Researcher: A tryptophan sits right after a lysine on one of the helices at this site. The target is an HTH hxlR-type domain-containing protein from Pseudomonadota, and the binder is a 90-residue minibinder.

Target sequence: MKLGGRNIPSDTCRLVGDILGQIGNKWSILIMVLLSDQPWTFNALRREIGVITQKMLTSTLRGLERDGFVSRTILPGSVVRVEYQLTRLGREALQPMNALATFALSRKDAVLASRRAYDDA

Starting binder: NDPPNALTKEELVNFAFLLIFAGNALGVSDAHMDEALRLVEEMKKKPTSKERLKVLVRIHKALFSDLPDDADEDLGGFGAFSEAARRRRQ

Backbone model:
């Protein structure tokens, strides 16, 4: 905490890189967006997505849970069921993910113009 | 009526385009891309967030159903991140 803003720790750089890598993951994007609507049980998510393997869904949910974007609750009843939901941190993460899409769509012509200028130099 | 926390139409369309950009980076065919873009227009016509989410699932299927589940770990635009990870191990 008391670094006075002199250095960014290397662990922070690695963490930020890992978070950014997850933004590009096609399963994480879909699953977080589905969880933003309502809680889902594992089997309901798998059924709604249709084509995801159990192994892939398990590993994706575990990664999202480890990063604090998703939490799980064990439902009471005669059969053990687990319900997944987006945490506040996970809901907050949707905003920068969405803003990145907005930026790319709205600014693509500026990027293309810069690329033409660079390539023509 | 949508719940108070529901994503807006604009937000859901933006998430559909994130998936489309990922599909383009992974080399998804023009036919898969055209179907995904058609489904975006269908999504814009849906009156509720729940109906739009069902279209988002269909967009995901249109883009990625012919690719391995872990395709974005190995190849395409996301392969640049894998290249950086490989360099770090040197």
């Amino acid at each position: 905490m008391k670094l006075g803003g002199r250095n960014i720790p290397s662990d922070t750089c690695r963490l930020v890189g890992d978070i950014l890598g997850q933004i590009g993951n096609k399963w994480s994007i879909l699953i977080m967006v589905l969880l933003s609507d309502q809680p889902w049980t594992f089997n309901a998510l798998r059924r709604e997505i249709g084509v995801i393997t159990q192994k892939m869904l398990t590993s994706t949910l575990r990664g999202l849970e480890r990063d604090g974007f998703v939490s799980r609750t064990i439902l009471p009843g005669s059969v053990v069921r687990v319900e997944y939901q987006l945490t506040r941190l996970g809901r907050e993460a949707l905003q920068p993910m969405n803003a990145l899409a907005t930026f790319a769509l709205s600014r693509k012509d500026a990027v293309l113009a810069s690329r033409r200028a660079y390539d023509d130099a | 009526n949508d719940p108070p926390n529901a994503l807006t139409k604009e937000e859901l369309v933006n998430f559909a385009f994130l998936l489309i950009f990922a599909g383009n980076a992974l080399g998804v065919s023009d036919a898969h891309m055209d179907e995904a873009l058609r489904l975006v227009e269908e999504m814009k016509k849906k009156p509720t967030s729940k109906e739009r989410l069902k279209v988002l699932v269909r967009i995901h299927k249109a883009l990625f159903s012919d690719l391995p589940d872990d395709a974005d770990e190995d190849l395409g635009g996301f392969g640049a991140f894998s290249e950086a990870a490989r360099r770090r191990r040197q």

How does the binder sit?

Modeller: All structures and outcomes here are predicted, not measured. Binder helix 1 lies along target Met97, Asn98 and Leu105, helix 3 covers target Leu30 and Val33, and a later loop meets that pair, Lys26 and Trp27. Substitutions are always in the binder, and the partners I name are the target's. Each mutant is built on and compared with the working design, the best so far.

Researcher: In helix 1, Leu18 rests on target Met97 and Ala101, and Phe21 on Leu105. What do Leu18Glu and Phe21Leu do?

Modeller: The pair is predicted to be harmless, with no clear gain, so the working design stays. Glu18 keeps only Ala101, and Leu21 has no lasting partner. Neither lost contact seems essential.

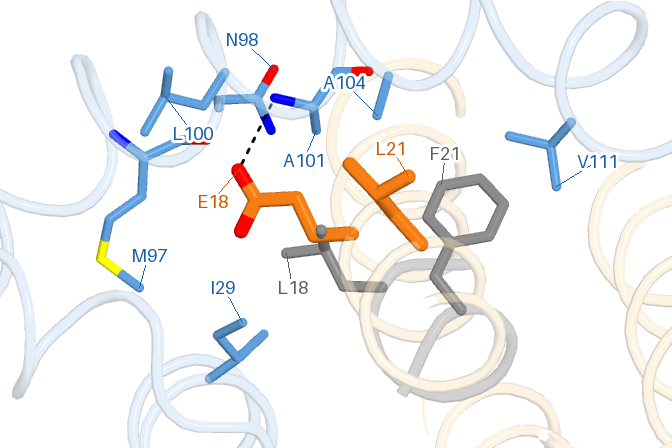
Leu18Glu and Phe21Leu near target Met97 and Ala101, with old side chains gray, new ones orange and target residues blue. Dashes in these pictures mark polar contacts in a single prediction; the text counts only contacts that most of the models share.

Researcher: What about Asn5Ser, Leu19Gln and Leu53Val? Asn5 grazes target Ser36 and Arg91, Leu19 meets Lys26 and Ile29, and Leu53 meets Val33 and Asp37.

Modeller: That is a poorer predicted binder. Ser5 and Gln19 form hydrogen bonds, but Gln19 leaves Ile29, Val53 touches only Leu34, and binder Lys50 loses its salt bridge to Asp37. The new bonds may not repay the lost packing.

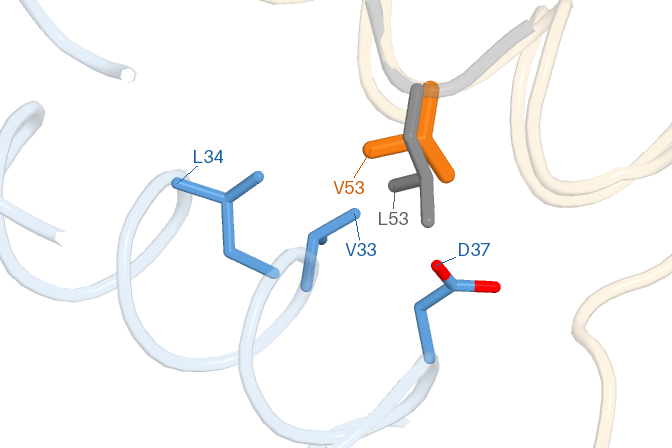
Leu53Val beside target Val33, Leu34 and Asp37.

Researcher: Take Phe21Gly with Asp69Glu. Phe21 touches target Leu105, while Asp69, in the loop, hydrogen-bonds to Lys26, Trp27 and Thr53 and lies against Trp27 and Met56.

Modeller: The predicted effect is positive, and this becomes the working design. Gly21 makes no lasting contact. Glu69 keeps the old interactions, settles against Thr53 and bonds to its backbone too. The extra methylene plausibly improves its reach, though neither substitution appears alone.

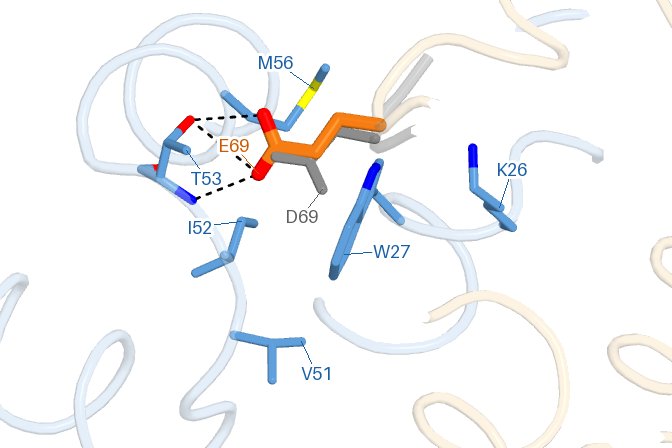
Asp69Glu among target Lys26, Trp27, Thr53 and Met56.

Researcher: And Phe17Met, Leu56Phe and Glu69Trp? Phe17 contacts target Leu105, Leu56 contacts Leu30 and Val33, and Glu69 holds those loop bonds.

Modeller: This mutant is computed to be strongly unfavorable. Met17 and Phe56 keep the same partners. Trp69 leans on Trp27, Val51, Ile52 and Thr53 but makes none of the hydrogen bonds, and binder Lys50 loses Asp37. Bulk probably cannot replace that polar network.

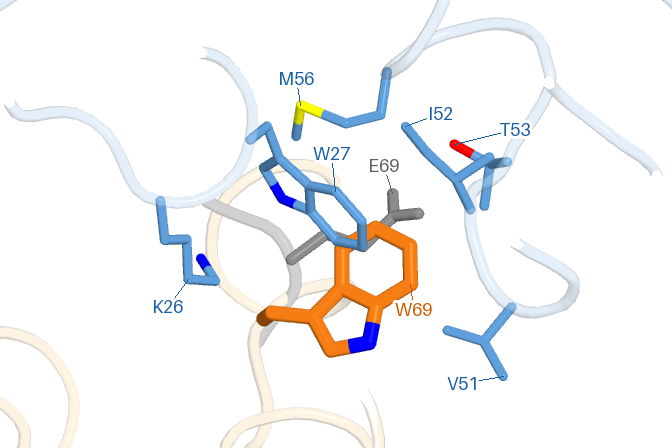
Glu69Trp with target Trp27, Val51, Ile52 and Thr53.

Researcher: Glu11 bonds through its backbone to target Asn98, and Asn14 bonds to Asn98 and Thr102. How do Glu11Thr and Asn14Leu fare?

Modeller: They are expected to reduce affinity sharply. Thr11 only brushes Asn98. Leu14 fits against Asn98, Ala101 and Thr102, but its hydrocarbon side chain cannot hydrogen-bond, which may leave those polar groups unsatisfied.

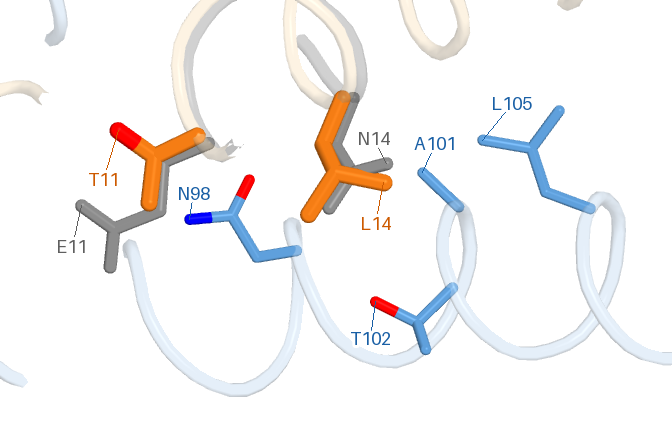
Asn14Leu and Glu11Thr facing target Asn98, Ala101 and Thr102.

Researcher: Suppose Glu11Asp, at that same Asn98 contact, comes with Phe64Leu, where the ring lies against target Lys26.

Modeller: The predicted effect is strongly negative. Asp11 bonds to Asn98 and Leu64 touches Lys26 and Trp27, yet binder Leu19 loses Lys26, as does the backbone of Glu69. The ring may help organize the binder around that lysine.

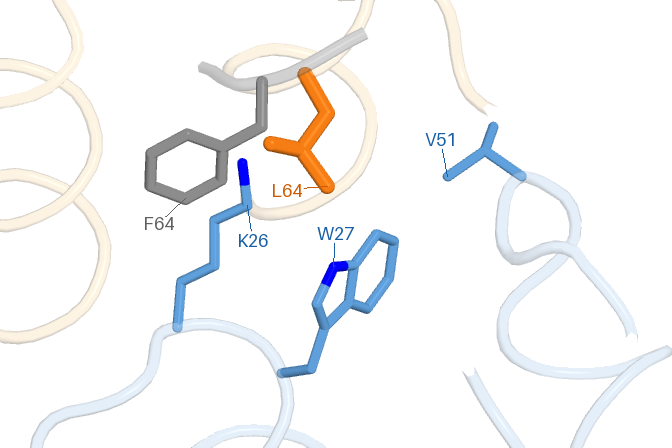
Phe64Leu next to target Lys26 and Trp27.

Researcher: What of Asn5Phe, Phe17Leu and Lys61Glu? The old residues skim target Arg91, cover Leu105 and touch Val51, respectively.

Modeller: Together they are predicted to be harmful. Phe5 just grazes Ser36, Glu61 stays on Val51, and Leu17 nearly loses Leu105. Thinner cover of that leucine could contribute, as could the charge reversal.

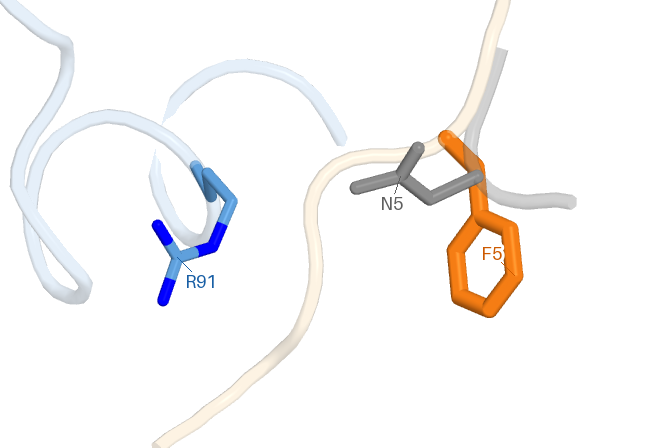
Asn5Phe near target Arg91.

Researcher: Now Asn5Trp and Phe15Val. Asn5 hardly reaches target Arg91, whereas Phe15 spans Val33, Leu94, Met97 and Asn98.

Modeller: Predicted affinity is about unchanged, so the working design stands. Val15 retains only Val33, while Trp5 lies on Asp37 and bonds to its backbone and to Arg91. Either gains offset losses, or the Phe15 ring is dispensable.

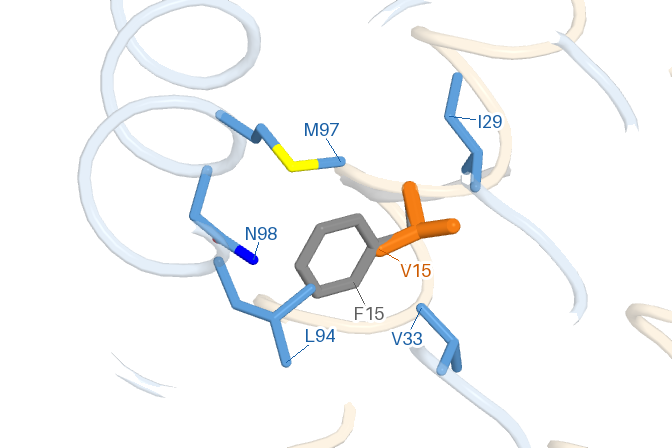
Phe15Val with target Val33, Leu94, Met97 and Asn98.

Researcher: How about Glu11Arg, Leu56Arg and Glu73Ile? Glu11 meets target Asn98, Leu56 sits on Leu30 and Val33, and Glu73 brushes Asn25 and Met56.

Modeller: It is a far poorer predicted binder, with no reliable binding arrangement to read contacts from. One suspect is Arg56, which would push a charge into a hydrophobic patch.

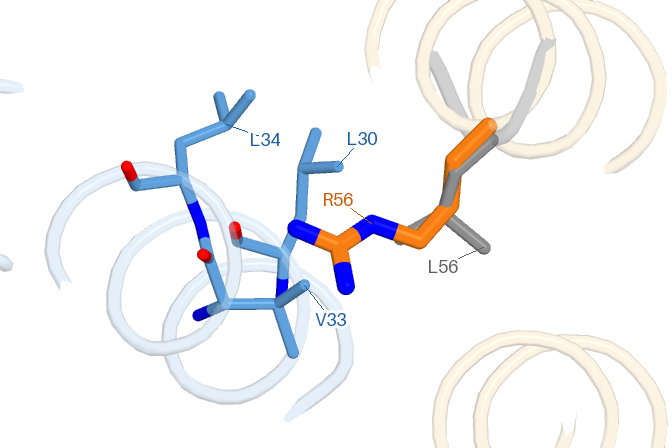
Leu56Arg laid onto the earlier design's pose, by target Leu30, Val33 and Leu34.

Researcher: Consider Asn14Gln, Lys54Arg and Glu69Arg. Asn14 bonds to target Asn98 and Thr102, Lys54 pairs with Glu48, and Glu69 bonds to Lys26, Trp27 and Thr53.

Modeller: The combination is computed to be highly unfavorable. Gln14 preserves its bonds, but Arg54 loses the salt bridge, Arg69 merely skims Thr53, and binder Asp72 loses bonds to Asn25 and the Lys26 backbone. Arginine is probably too long for position 69, and unwelcome near a lysine.

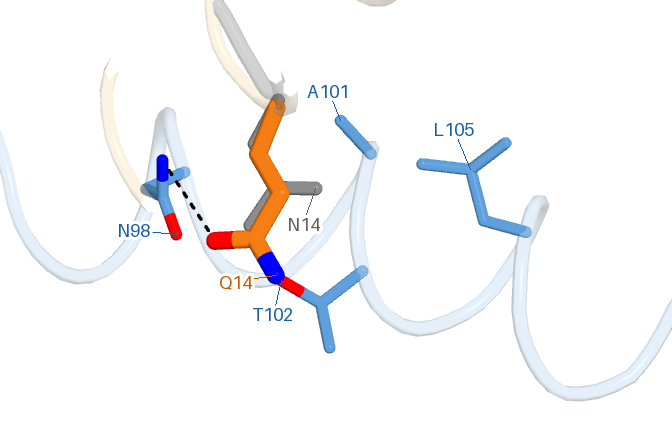
Asn14Gln facing target Asn98, Ala101 and Thr102.

Researcher: And Phe15Met, Leu18Asn and Glu69Gln? Phe15 and Leu18 flank target Met97, and Glu69 links Lys26, Trp27 and Thr53.

Modeller: These are expected to enhance affinity, and all enter the working design. Met15 holds Val33, Met97 and Asn98. Asn18 touches Ile29 and bonds to the Met97 backbone. Gln69 keeps the network, adding Ile52 and a bond to the Val51 backbone, although binder Glu11 slips from Asn98. Amides can donate hydrogen bonds to backbone carbonyls, which may explain the gain, but the credit is shared.

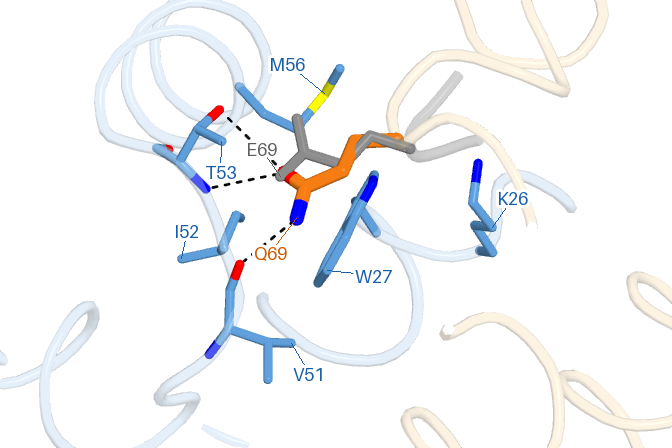
Glu69Gln among target Trp27, Val51, Ile52 and Thr53.

Researcher: Near the binder's N-terminus, Ala6 grazes target Asp37 and Leu7 rests on Val33. What happens with Ala6Asn and Leu7Tyr?

Modeller: They are predicted to be very harmful. Asn6 has no stable partner, while Tyr7 keeps Val33 and adds a hydrogen bond to Ser36. The contacts do not explain so large a drop.

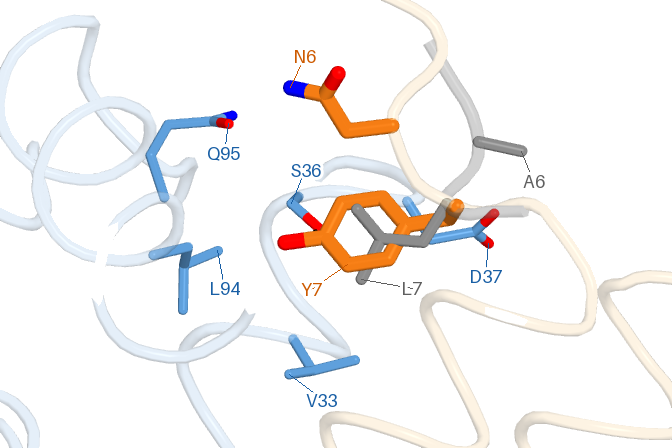
Leu7Tyr and Ala6Asn near target Val33, Ser36 and Asp37.

Researcher: What about Gln69Arg, Asp72Asn and Gln90Glu? Gln69 bonds around target Trp27 and Thr53, Asp72 bonds to Asn25 and forms a salt bridge with Lys26, and Gln90 is free.

Modeller: The predicted effect is negative. Arg69 disengages and Glu90 stays free. Asn72 still bonds to Lys26, but without the salt bridge or Asn25. Both losses around the loop probably count.

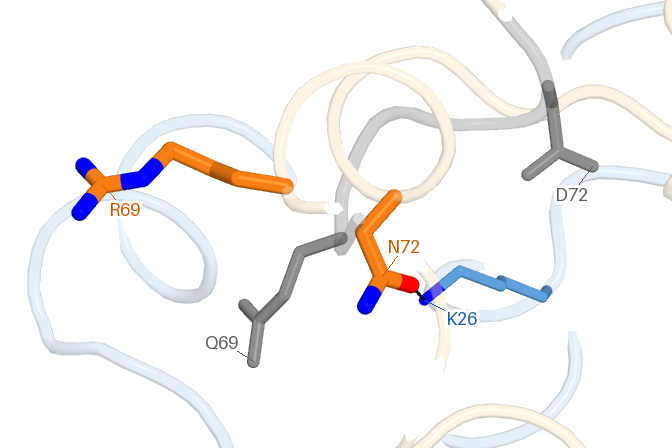
Gln69Arg and Asp72Asn by target Lys26, with the old binder laid onto the new pose.

Researcher: Pro3 and Leu12 lightly touch target Asp37 and Val33, respectively, and Phe64 lies on Lys26. How do Pro3Tyr, Leu12Val and Phe64Lys compare?

Modeller: They are expected to reduce affinity greatly, and no dependable pose emerges. Lys64 might repel Lys26. Since the Leu64 mutant also suffers, losing the ring is another candidate, though neither case isolates it.

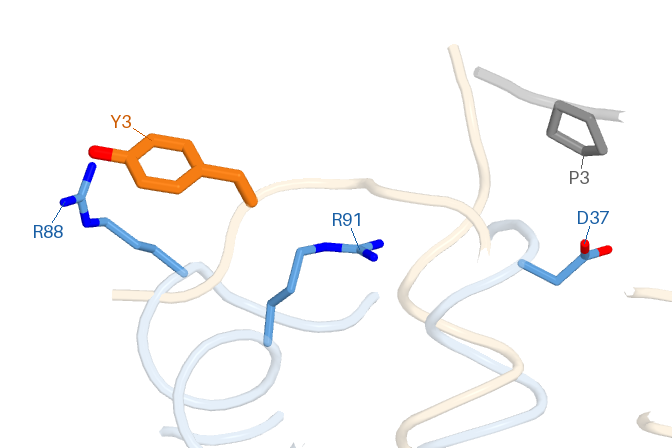
Pro3Tyr laid onto the earlier design's pose, near target Asp37, Arg88 and Arg91.

Researcher: Take Leu19Arg, Asp72Gln and Phe81Leu. Leu19 touches target Lys26 and Ile29, Asp72 grips Asn25 and Lys26, and Phe81 has no regular partner.

Modeller: This is a much poorer predicted binder, and the pose shifts. Arg19 keeps only Ile29, Gln72 bonds to the Gly21 backbone instead, Leu81 stays unengaged, and binder Asn18 loses Ile29 and Met97. Removing an acid and adding a base near Lys26 likely loosens that anchor.

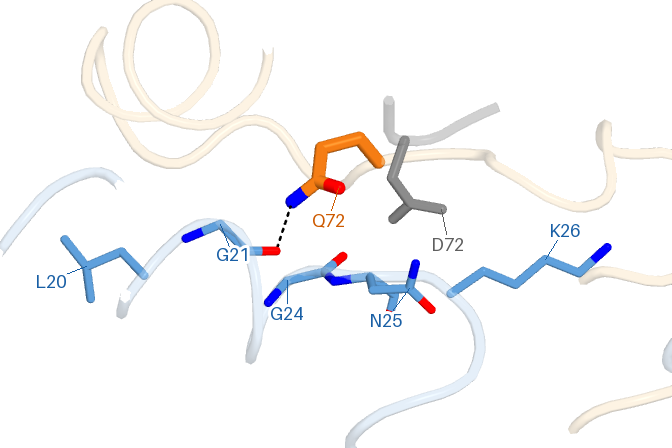
Asp72Gln with target Gly21, Asn25 and Lys26.

Researcher: And Met15Glu with Phe81Asn? Met15 lies on target Val33, Met97 and Asn98, while Phe81 stays clear.

Modeller: The pair is computed to be severely unfavorable, leaving no trustworthy pose. Position 15 accommodates Phe, Val and Met, so burying a carboxylate there is a plausible cause. Asn81 could also unsettle the binder's own fold.

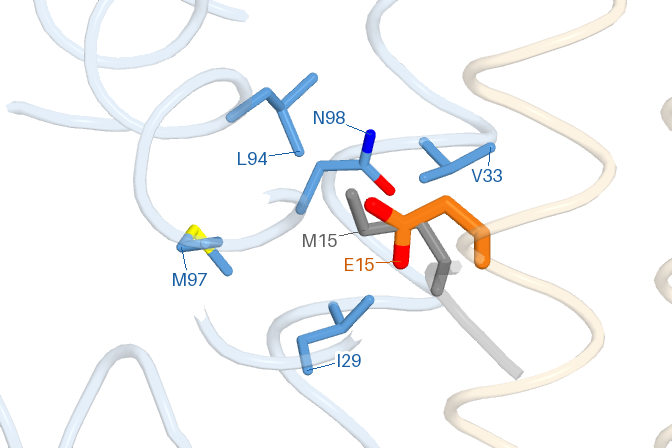
Met15Glu beside target Val33, Leu94 and Met97.

Researcher: What do Glu11Lys, Asp70Glu and Gly79Trp do? Glu11 now only skims target Asn98, Asp70 grazes Lys26 and Met56, and Gly79 has no partner.

Modeller: They are predicted to be harmful. Lys11 and Glu70 remain marginal. Trp79 reaches Leu20 and Gly24, but binder Leu53 loses Val33 and His60 lies less closely on Lys26. New contact at the edge may come at the center's expense.

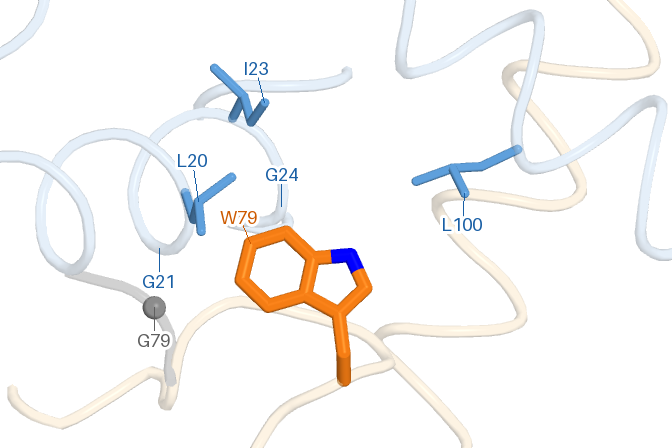
Gly79Trp near target Leu20 and Gly24, with the old binder laid onto the new pose.

Researcher: How about Glu11Ala, Phe17Met and Arg89His? Glu11 brushes target Asn98, Phe17 covers Leu105, and Arg89 is unengaged.

Modeller: This mutant is expected to reduce affinity. Ala11 and His89 contribute little contact, Met17 only grazes Ala101 and Leu105, and binder Asn18 no longer nestles against Ile29 and Met97. The Phe17 ring may help seat helix 1.

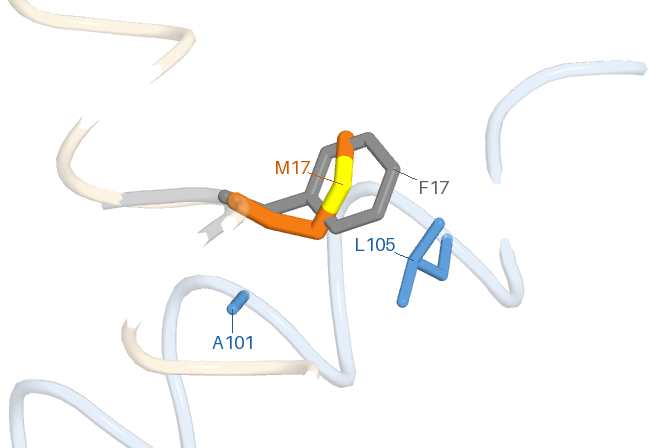
Phe17Met facing target Ala101 and Leu105.

Researcher: Which design comes out best overall?

Modeller: The one carrying Phe15Met, Leu18Asn, Phe21Gly and, by way of glutamate, Asp69Gln. It is a far better predicted binder than the start, with a confidently modelled interface.

Final binder: NDPPNALTKEELVNMAFNLIGAGNALGVSDAHMDEALRLVEEMKKKPTSKERLKVLVRIHKALFSDLPQDADEDLGGFGAFSEAARRRRQ

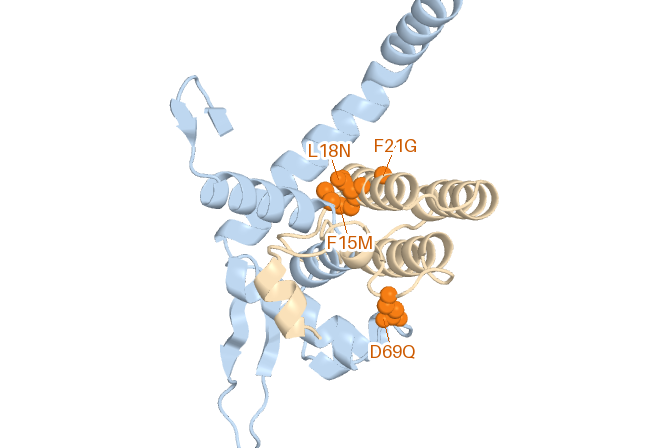
The whole final complex, with the target pale blue, the binder pale orange and side chains that differ from the start as orange spheres.

Researcher: So what does this target want from a binder?

Modeller: The predictions favor a polar anchor around target Lys26 and Trp27: glutamine or glutamate at binder position 69, reaching Thr53, and aspartate at 72, supported by Leu19, His60 and Phe64. Along helix 1 they favor a hydrogen-bonding amide at 14 for target Asn98 and Thr102, a hydrophobic residue at 15 and phenylalanine at 17 for Leu105. Asparagine suits 18, and 21 needs no large side chain. In helix 3, they favor leucines at 53 and 56 over the target's Leu30, Val33 and Leu34 patch, with Lys54 paired to Glu48.

They disfavor charges at binder positions 15 and 56, positive residues near target Lys26, and bulk that displaces hydrogen bonds at 69. Because every mutant combines substitutions, each preference is an inference, and extra contacts alone do not assure better predicted binding.